# Exploring substitutions in a minibinder against EthD

The target is the ethyl tert-butyl ether degradation protein EthD from Pseudomonadota.

Target sequence: MLVVLGFYRRKPGLSHQEFSDYWTNVHGPMLRDHPDIAPHIKYYVQHHLEPNPSGDMRDIGFDGFSEAWYDSAEDRARVVQSAAFQAIREDEAMFIDLTQTRVSVIDTQRVIIDNR

Starting binder sequence: SVEEYRVYFEDEYGNIVPLDEVTSPDEVKEAIDIRRFIVVSDDNDDVYFINIDEDVTTPEELLENIEEKLKEKVGDDVVLPPAGQ

The two are predicted to dock like this:
């Protein structure tokens, strides 16, 4: 199982709410509903970071991050390099400052406390 | 008019990396092998997605191919920043 975090900064000129609403209501369904993409993503969660009281981005330097799970690095590579995924990349430019995007692959998850 | 542009590539993990910050020949070769580039206008932050041609194999060919494809999208003469190498 490969776990990938994508960290995003909103496109200049958007409010935090505009960024979050677009991400969930426009961008998210493009992934969820695409037959050549959705079956390859085993788990997908958008983490919308709470803005400062002024509405500005938090000091960490991002407005949100995605968490996506794939069966393997090879399976992810095939999806993200596909022609189908190119439309997803292009849609990111509508609400994300692509020059600030950072991606992190999770090495390991170690559960320390689980009270659920 | 001549518009200045910033060139980025997407690495194998999906990070968006400024091309002018790359100094490793292996990293440049990997970017060429992946073939996906993002070009951003300095004037208005317009974003262009450029896939380079399959026969591009060298850094010199890379910049020429990106410049050619960007001209097709913009319709004007384009001057990319020097590769730094």
């Amino acid at each position: 199982m490969l776990v990938v975090l994508g960290f995003y900064r909103r496109k200049p000129g958007l409010s935090h709410q505009e960024f979050s609403d677009y991400w969930t209501n426009v961008h998210g369904p493009m992934l969820r509903d695409h037959p050549d993409i959705a079956p390859h993503i085993k788990y997908y969660v958008q983490h919308h970071l709470e803005p400062n009281p002024s509405g500005d981005m938090r000091d960490i330097g991002f407005d949100g991050f995605s968490e996506a799970w794939y069966d393997s690095a090879e399976d992810r590579a095939r999806v993200v390099q596909s022609a189908a995924f190119q439309a997803i990349r292009e849609d990111e430019a509508m609400f994300i400052d692509l020059t600030q995007t950072r991606v992190s692959v999770i090495d390991t998850q170690r559960v320390i406390i689980d009270n659920r | 008019s001549v518009e200045e542009y910033r060139v980025y590539f997407e690495d194998e993990y999906g990070n968006i990396v400024p091309l002018d910050e790359v100094t490793s020949p292996d990293e440049v070769k990997e970017a060429i092998d992946i073939r996906r580039f993002i070009v951003v206008s300095d004037d208005n932050d317009d974003v262009y997605f450029i896939n380079i041609d399959e026969d591009v194999t060298t850094p010199e060919e890379l910049l020429e191919n990106i410049e050619e494809k960007l001209k097709e999208k913009v319709g004007d003469d384009v001057v990319l920043p020097p590769a730094g190498q």

Every structure and binding outcome here is a computed prediction, not a measurement.

## Y8Q/E10Y/G14Y

The starting design is our first reference. On its first strand, Y8 rests against target T99 and E10 forms a salt bridge with target R89, while loop residue G14 grazes target R76, R89 and V103. Is Y8Q/E10Y/G14Y bad news for predicted binding?

Yes, predicted binding suffers, and the candidate has no reliable pose. Losing an aromatic ring, removing a charge pair or crowding the glycine site could each be responsible.

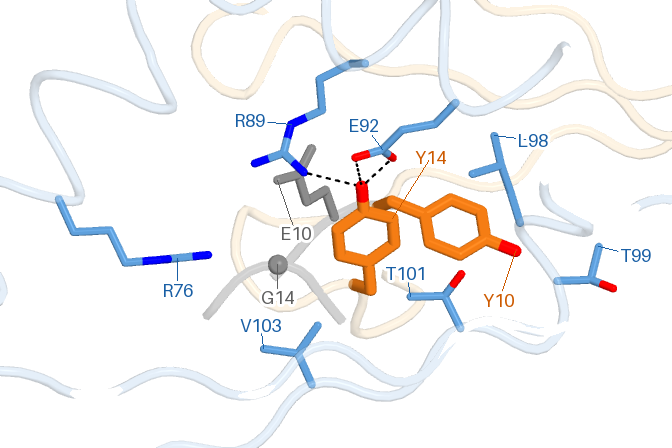
Binder substitutions G14Y and E10Y, with old side chains gray, new ones orange and target residues, including R76, R89 and V103, blue. The close-ups each come from a single predicted structure, whose polar contacts are dashed; the text counts only contacts that most of the models share.

## D33S/N44K

Neither D33 in the binder's first helix nor N44 in one of its loops makes lasting contact with the target. Does D33S/N44K help or harm modelled binding?

It helps in the model, and this candidate becomes the reference. Binder K44 lies against target P12 and D97, forms a salt bridge with that aspartate and hydrogen bonds to target T99, although binder Y13 loses touch with target V105. Since binder S33 stays out of the interface, the long, positive lysine is the likelier cause, but neither substitution is tested alone.

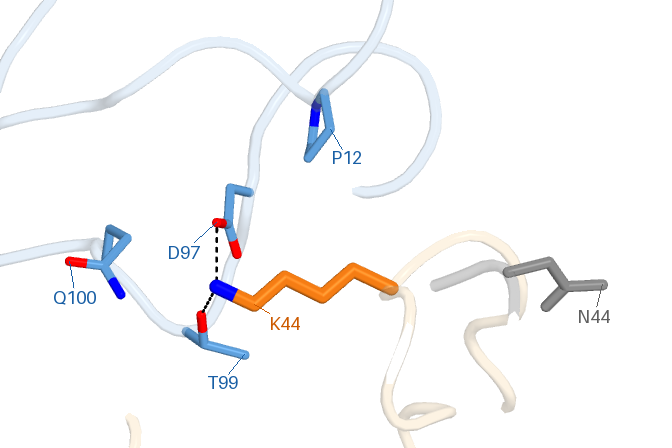
N44K beside target P12, D97, T99 and Q100, with the old binder laid onto the new pose.

## I16M

Binder I16, on the second strand, sits against target L98. Would I16M be preferred over the reference for engaging the target?

No, neither is predicted to bind better, so the reference stays. Methionine only brushes target L98, but keeping a hydrophobic side chain here may be enough.

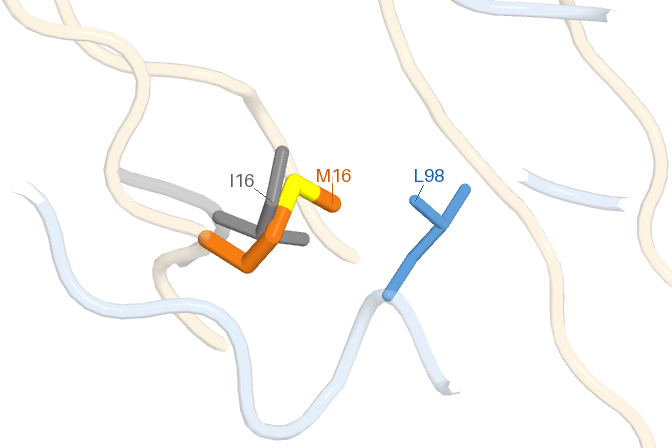
I16M beside target L98.

## D45Q

Binder loop residue D45 makes only glancing contact with target K11. Would one expect D45Q to bind less well than the reference?

No, better binding is expected, and D45Q is carried forward. Binder Q45 makes a backbone hydrogen bond with target K11 and also bonds to the backbone of target P12. An aspartate near a lysine looks attractive, but the longer, neutral glutamine seems to offer better hydrogen bonding geometry.

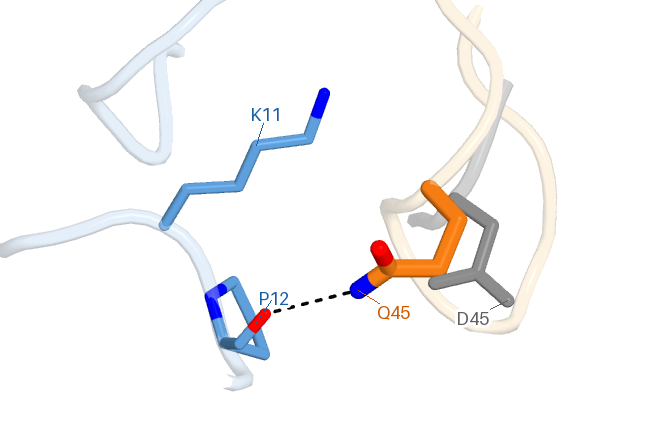
D45Q beside target K11 and P12.

## E10D

Binder E10 pairs its charge with target R89. Does E10D improve complementarity at the interface?

No, predicted binding is about the same, and the reference keeps E10. The shorter aspartate preserves the salt bridge, which probably explains the tie. A new contact between binder I16 and target T99 brings no clear benefit.

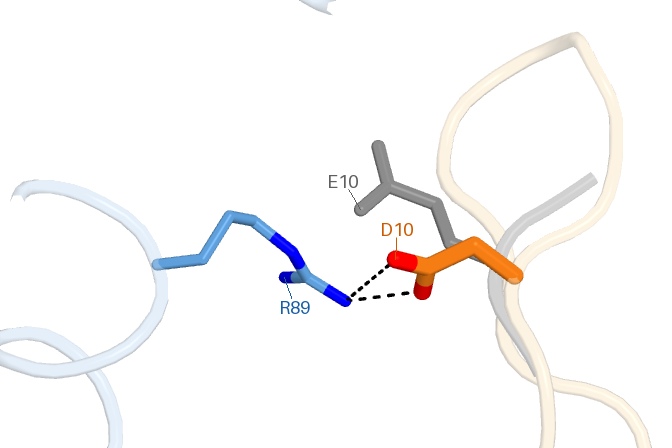
E10D beside target R89.

## R36Y/Q45V

Binder R36, on the third strand, skims target V80, Q81, S82 and Q86, while binder Q45 hydrogen bonds with target K11 and P12. Does R36Y/Q45V spell trouble for the modelled complex?

Yes, predicted binding falls sharply, and no dependable pose emerges. Valine's side chain cannot hydrogen bond as glutamine's can, though replacing the arginine may also matter.

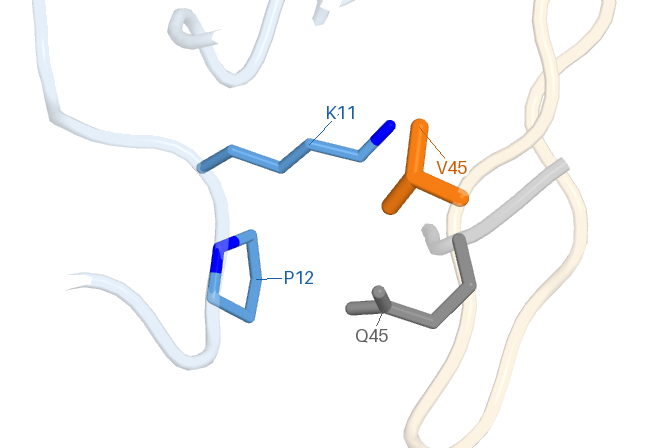
Q45V beside target K11 and P12, with the candidate laid onto the reference pose.

## E10D/V78F

Binder E10 still forms its salt bridge with target R89, and binder loop residue V78 has no regular target partner. Plainly put, does E10D/V78F help or harm?

It helps predicted binding, and both substitutions enter the reference. Binder D10 keeps the bridge, while binder N15 and I16 gain contacts with target V103 and T99, respectively. E10D alone is neutral, which points to V78F or the combination. Binder F78 has no lasting target contact to explain this, so its effect may be indirect.

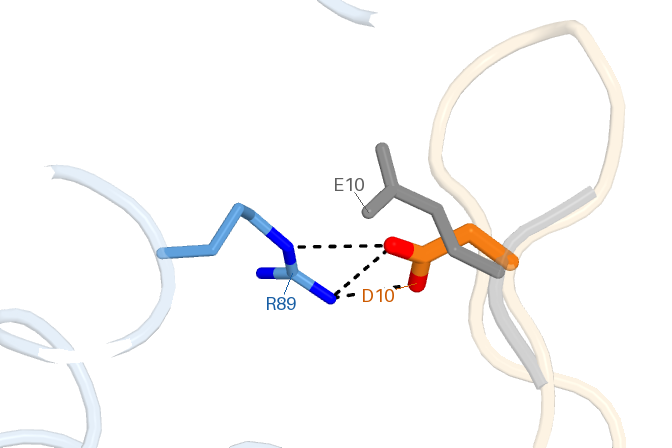
The E10D substitution of this candidate beside target R89.

## N15F/F49L

Binder loop residue N15 touches target V103 and hydrogen bonds to its backbone. Binder F49, on the fourth strand, lies across target R89, E90 and A93. Would N15F/F49L be preferred over the reference?

No, the reference is predicted to bind far better. Binder F15 still touches target V103 but lacks the hydrogen bond, and binder L49 no longer reaches target A93. Other contacts shift too: binder G14 and I16 engage target R89, while binder Q45 loses its bond to target K11. Losing either the amide or the broad ring could unsettle the fit.

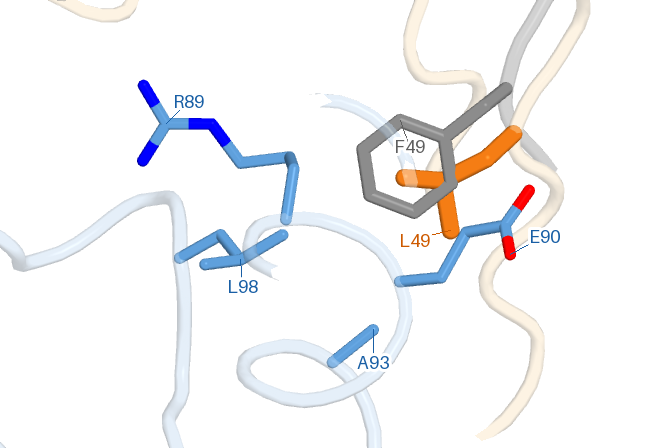
F49L beside target R89, E90, A93 and L98.

## D43E/K44T

Binder D43 grazes target P12, and its loop neighbour K44 engages target P12, D97 and T99. Would D43E/K44T be expected to bind less well than the reference?

Yes, much weaker binding is predicted. Neither new residue holds on to the target, and the bond between binder Q45 and target K11 disappears. Contacts gained elsewhere with target R89 and Q81 do not compensate. Threonine probably lacks the reach and charge to replace lysine, although D43E may share the blame.

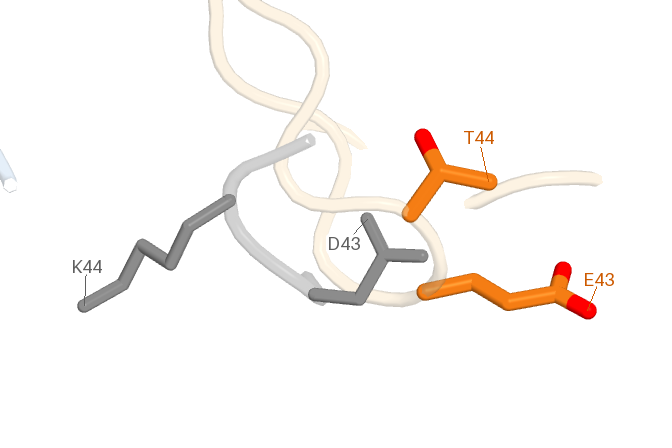
K44T and D43E, with the old binder laid onto the new pose and no target residue near enough to draw.

## I38Y/V40N/K44T

On the binder's third strand, I38 lightly touches target R89 and L98, and V40 rests on target T99. Binder K44 bridges to target D97. Does I38Y/V40N/K44T make the surfaces a better match?

No, computed binding worsens greatly, with no trustworthy placement of the binder. The lysine's charge is gone, and added bulk and polarity on the strand may compound the loss.

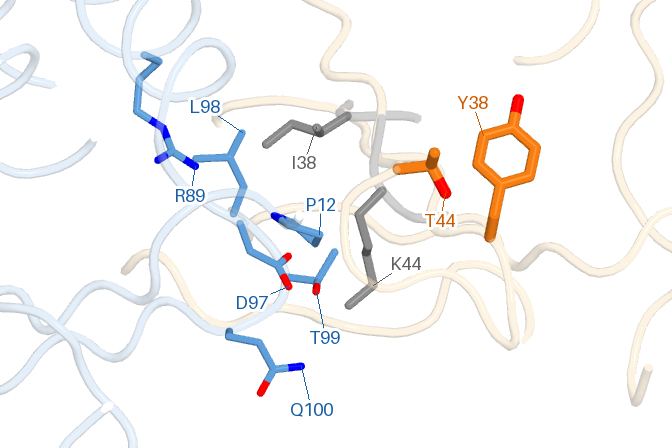
K44T and I38Y laid onto the reference pose, near target residues including P12, R89, D97 and L98.

## E12Q/Y13D/I38W

In a binder loop, E12 brushes target R76 and Y13 makes a backbone hydrogen bond with it. Binder I38 sits at the edge of target R89 and L98. Is E12Q/Y13D/I38W bad news?

Yes, predicted binding suffers badly. Binder D13 keeps the backbone bond, binder W38 settles against target L98, and binder Q12 skims target A77 and Q81. However, binder N15 and I16 lose their packing against target V103 and T99, respectively. The bulky tryptophan or the missing tyrosine ring may shift the interface.

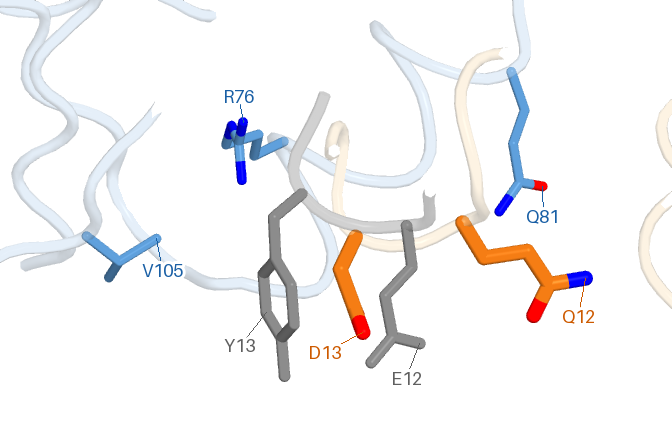
Y13D and E12Q beside target R76, Q81 and V105.

## I16M/K44E/F49Q

Binder I16 contacts target L98 and T99, binder K44 pairs with target D97, and binder F49 covers target R89, E90 and A93. Is I16M/K44E/F49Q a help or a harm?

The prediction is severe harm, and the pose is uncertain. I16M is neutral in an earlier reference, so suspicion falls on placing a negative charge near target D97 and on exchanging an aromatic ring for a polar amide.

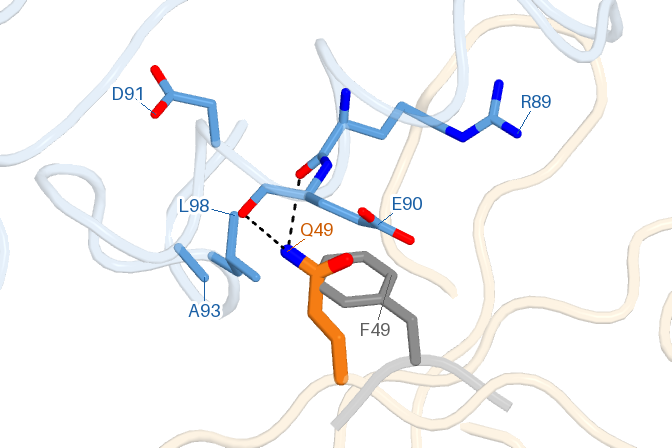
F49Q beside target R89, E90, D91, A93 and L98.

## V40M/Q45V

Binder V40 leans on target T99, while binder Q45 bonds with target K11 and P12. Would one choose V40M/Q45V over the reference?

No, the reference binds far better in the model, which cannot place this candidate reliably. Both candidates carrying Q45V fare poorly, suggesting that the glutamine matters, but methionine might also be too long for the valine's site.

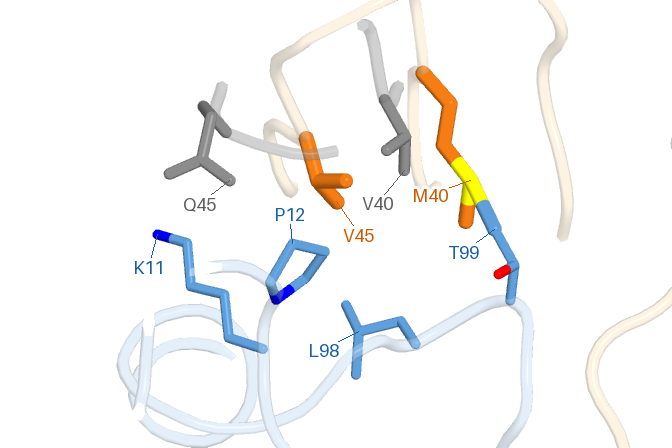
V40M and Q45V beside target K11, P12, L98 and T99.

## D10Q/G14M/R36H

Binder D10 forms the salt bridge with target R89. Binder G14 just reaches target V103, and binder R36 skims the region around target Q81. Should we expect D10Q/G14M/R36H to bind less well than the reference?

Yes, predicted binding is weaker. Binder M14 gains contact with target V80 and R89, but binder Q10 and H36 only graze that arginine, and binder I16 loses its packing against target L98 and T99. The methionine's contacts apparently fail to repay these losses.

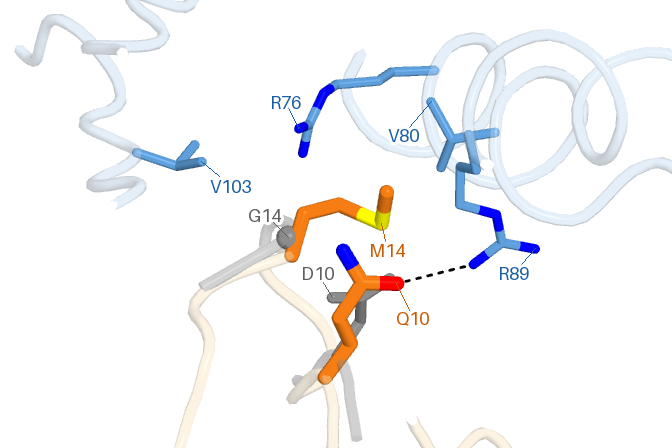
G14M and D10Q beside target R76, V80, R89 and V103.

## Y8P/K44G

Binder Y8 and K44 both touch target T99, and the lysine also holds target P12 and D97. Does Y8P/K44G improve the fit?

No, predicted binding is much worse, and no convincing pose is found. Proline lacks the backbone NH used in strand pairing, and glycine has no side chain to stand in for lysine, so either could be damaging.

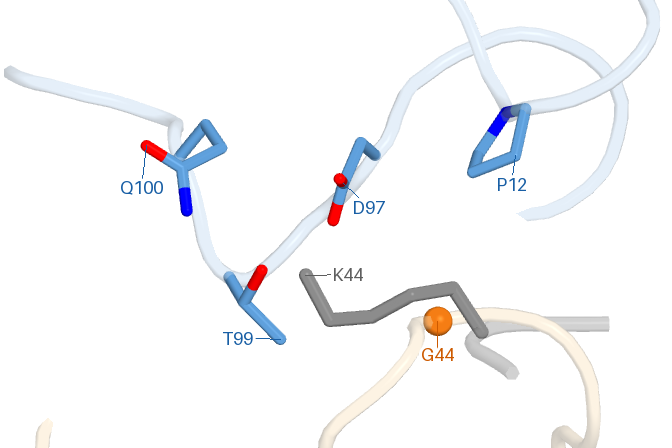
K44G beside target P12, D97, T99 and Q100.

## Y8Q/I16Q

Binder Y8 and I16 together cover the patch formed by target L98 and T99. Is Y8Q/I16Q a setback?

Yes, modelled binding drops steeply, leaving the pose unresolved. Polar glutamines probably cover the leucine and the threonine's methyl group less well, though their separate effects are unknown.

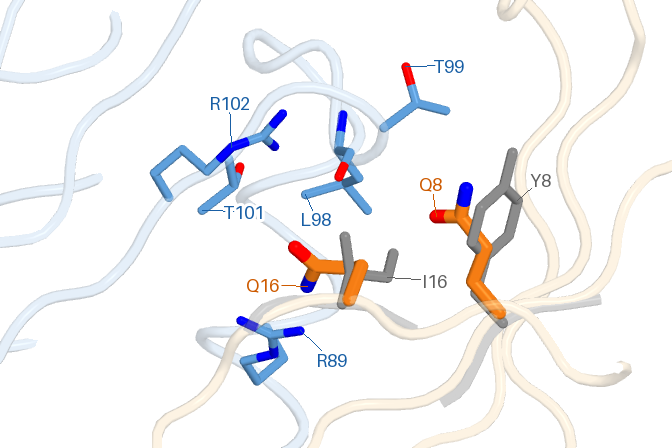
I16Q and Y8Q beside target R89, L98, T99, T101 and R102.

## F9Y/E12Q/I16Y

Binder F9, on the first strand, has no stable target contact. Binder E12 grazes target R76, and binder I16 meets target L98 and T99. Does F9Y/E12Q/I16Y help or harm?

It helps predicted binding, and this candidate becomes the reference. Binder Y16 and I38 both rest against target L98, binder Q12 brushes target Q81, and binder Y9 remains uninvolved. Better burial of target L98 may explain the gain, which comes even though binder D10 loses its salt bridge with target R89. No single substitution can be credited.

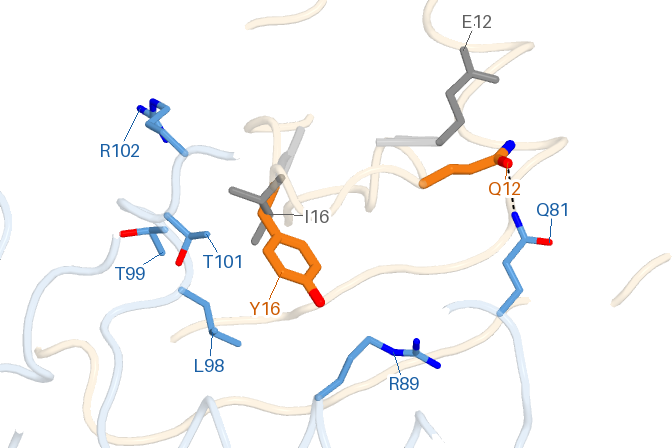
I16Y and E12Q near target residues including Q81, R89, L98 and T99.

## F9Y/E10D/E12Q/I16Y/D33S/N44K/D45Q/V78F together

These retained substitutions give the best design overall, with a confidently modelled interface and far better predicted binding than the start.

Final binder sequence: SVEEYRVYYDDQYGNYVPLDEVTSPDEVKEAISIRRFIVVSDDKQDVYFINIDEDVTTPEELLENIEEKLKEKVGDDFVLPPAGQ

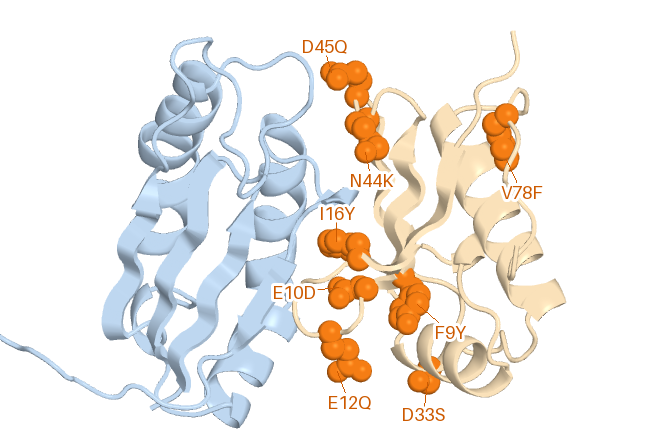
The whole final complex, with the target pale blue, the binder pale orange and side chains that differ from the start shown as orange spheres.

## What EthD wants from a binder

The predictions favor aromatic and aliphatic side chains on the binder's strands. Binder Y8 and V40 cover target T99, binder Y16 and I38 cover target L98, and binder V47 meets target A93. The ring of binder F49 spans target R89, E90, A93 and L98.

In the loops, they favor polar groups that reach specific partners: binder K44 for target D97 and T99, binder Q45 for target K11 and P12, and binder N15 for the backbone of target V103. Binder Y13 adds a backbone hydrogen bond with target R76. Either acidic residue suits binder position 10, and its salt bridge appears dispensable.

The predictions argue against short or acidic residues at binder position 44, valine at 45, phenylalanine at 15, bulky residues at 14 or 38, and replacing binder Y8, Y13, V40 or F49. All these warnings come from candidates with several substitutions, so they are firmer for the combinations than for any one position.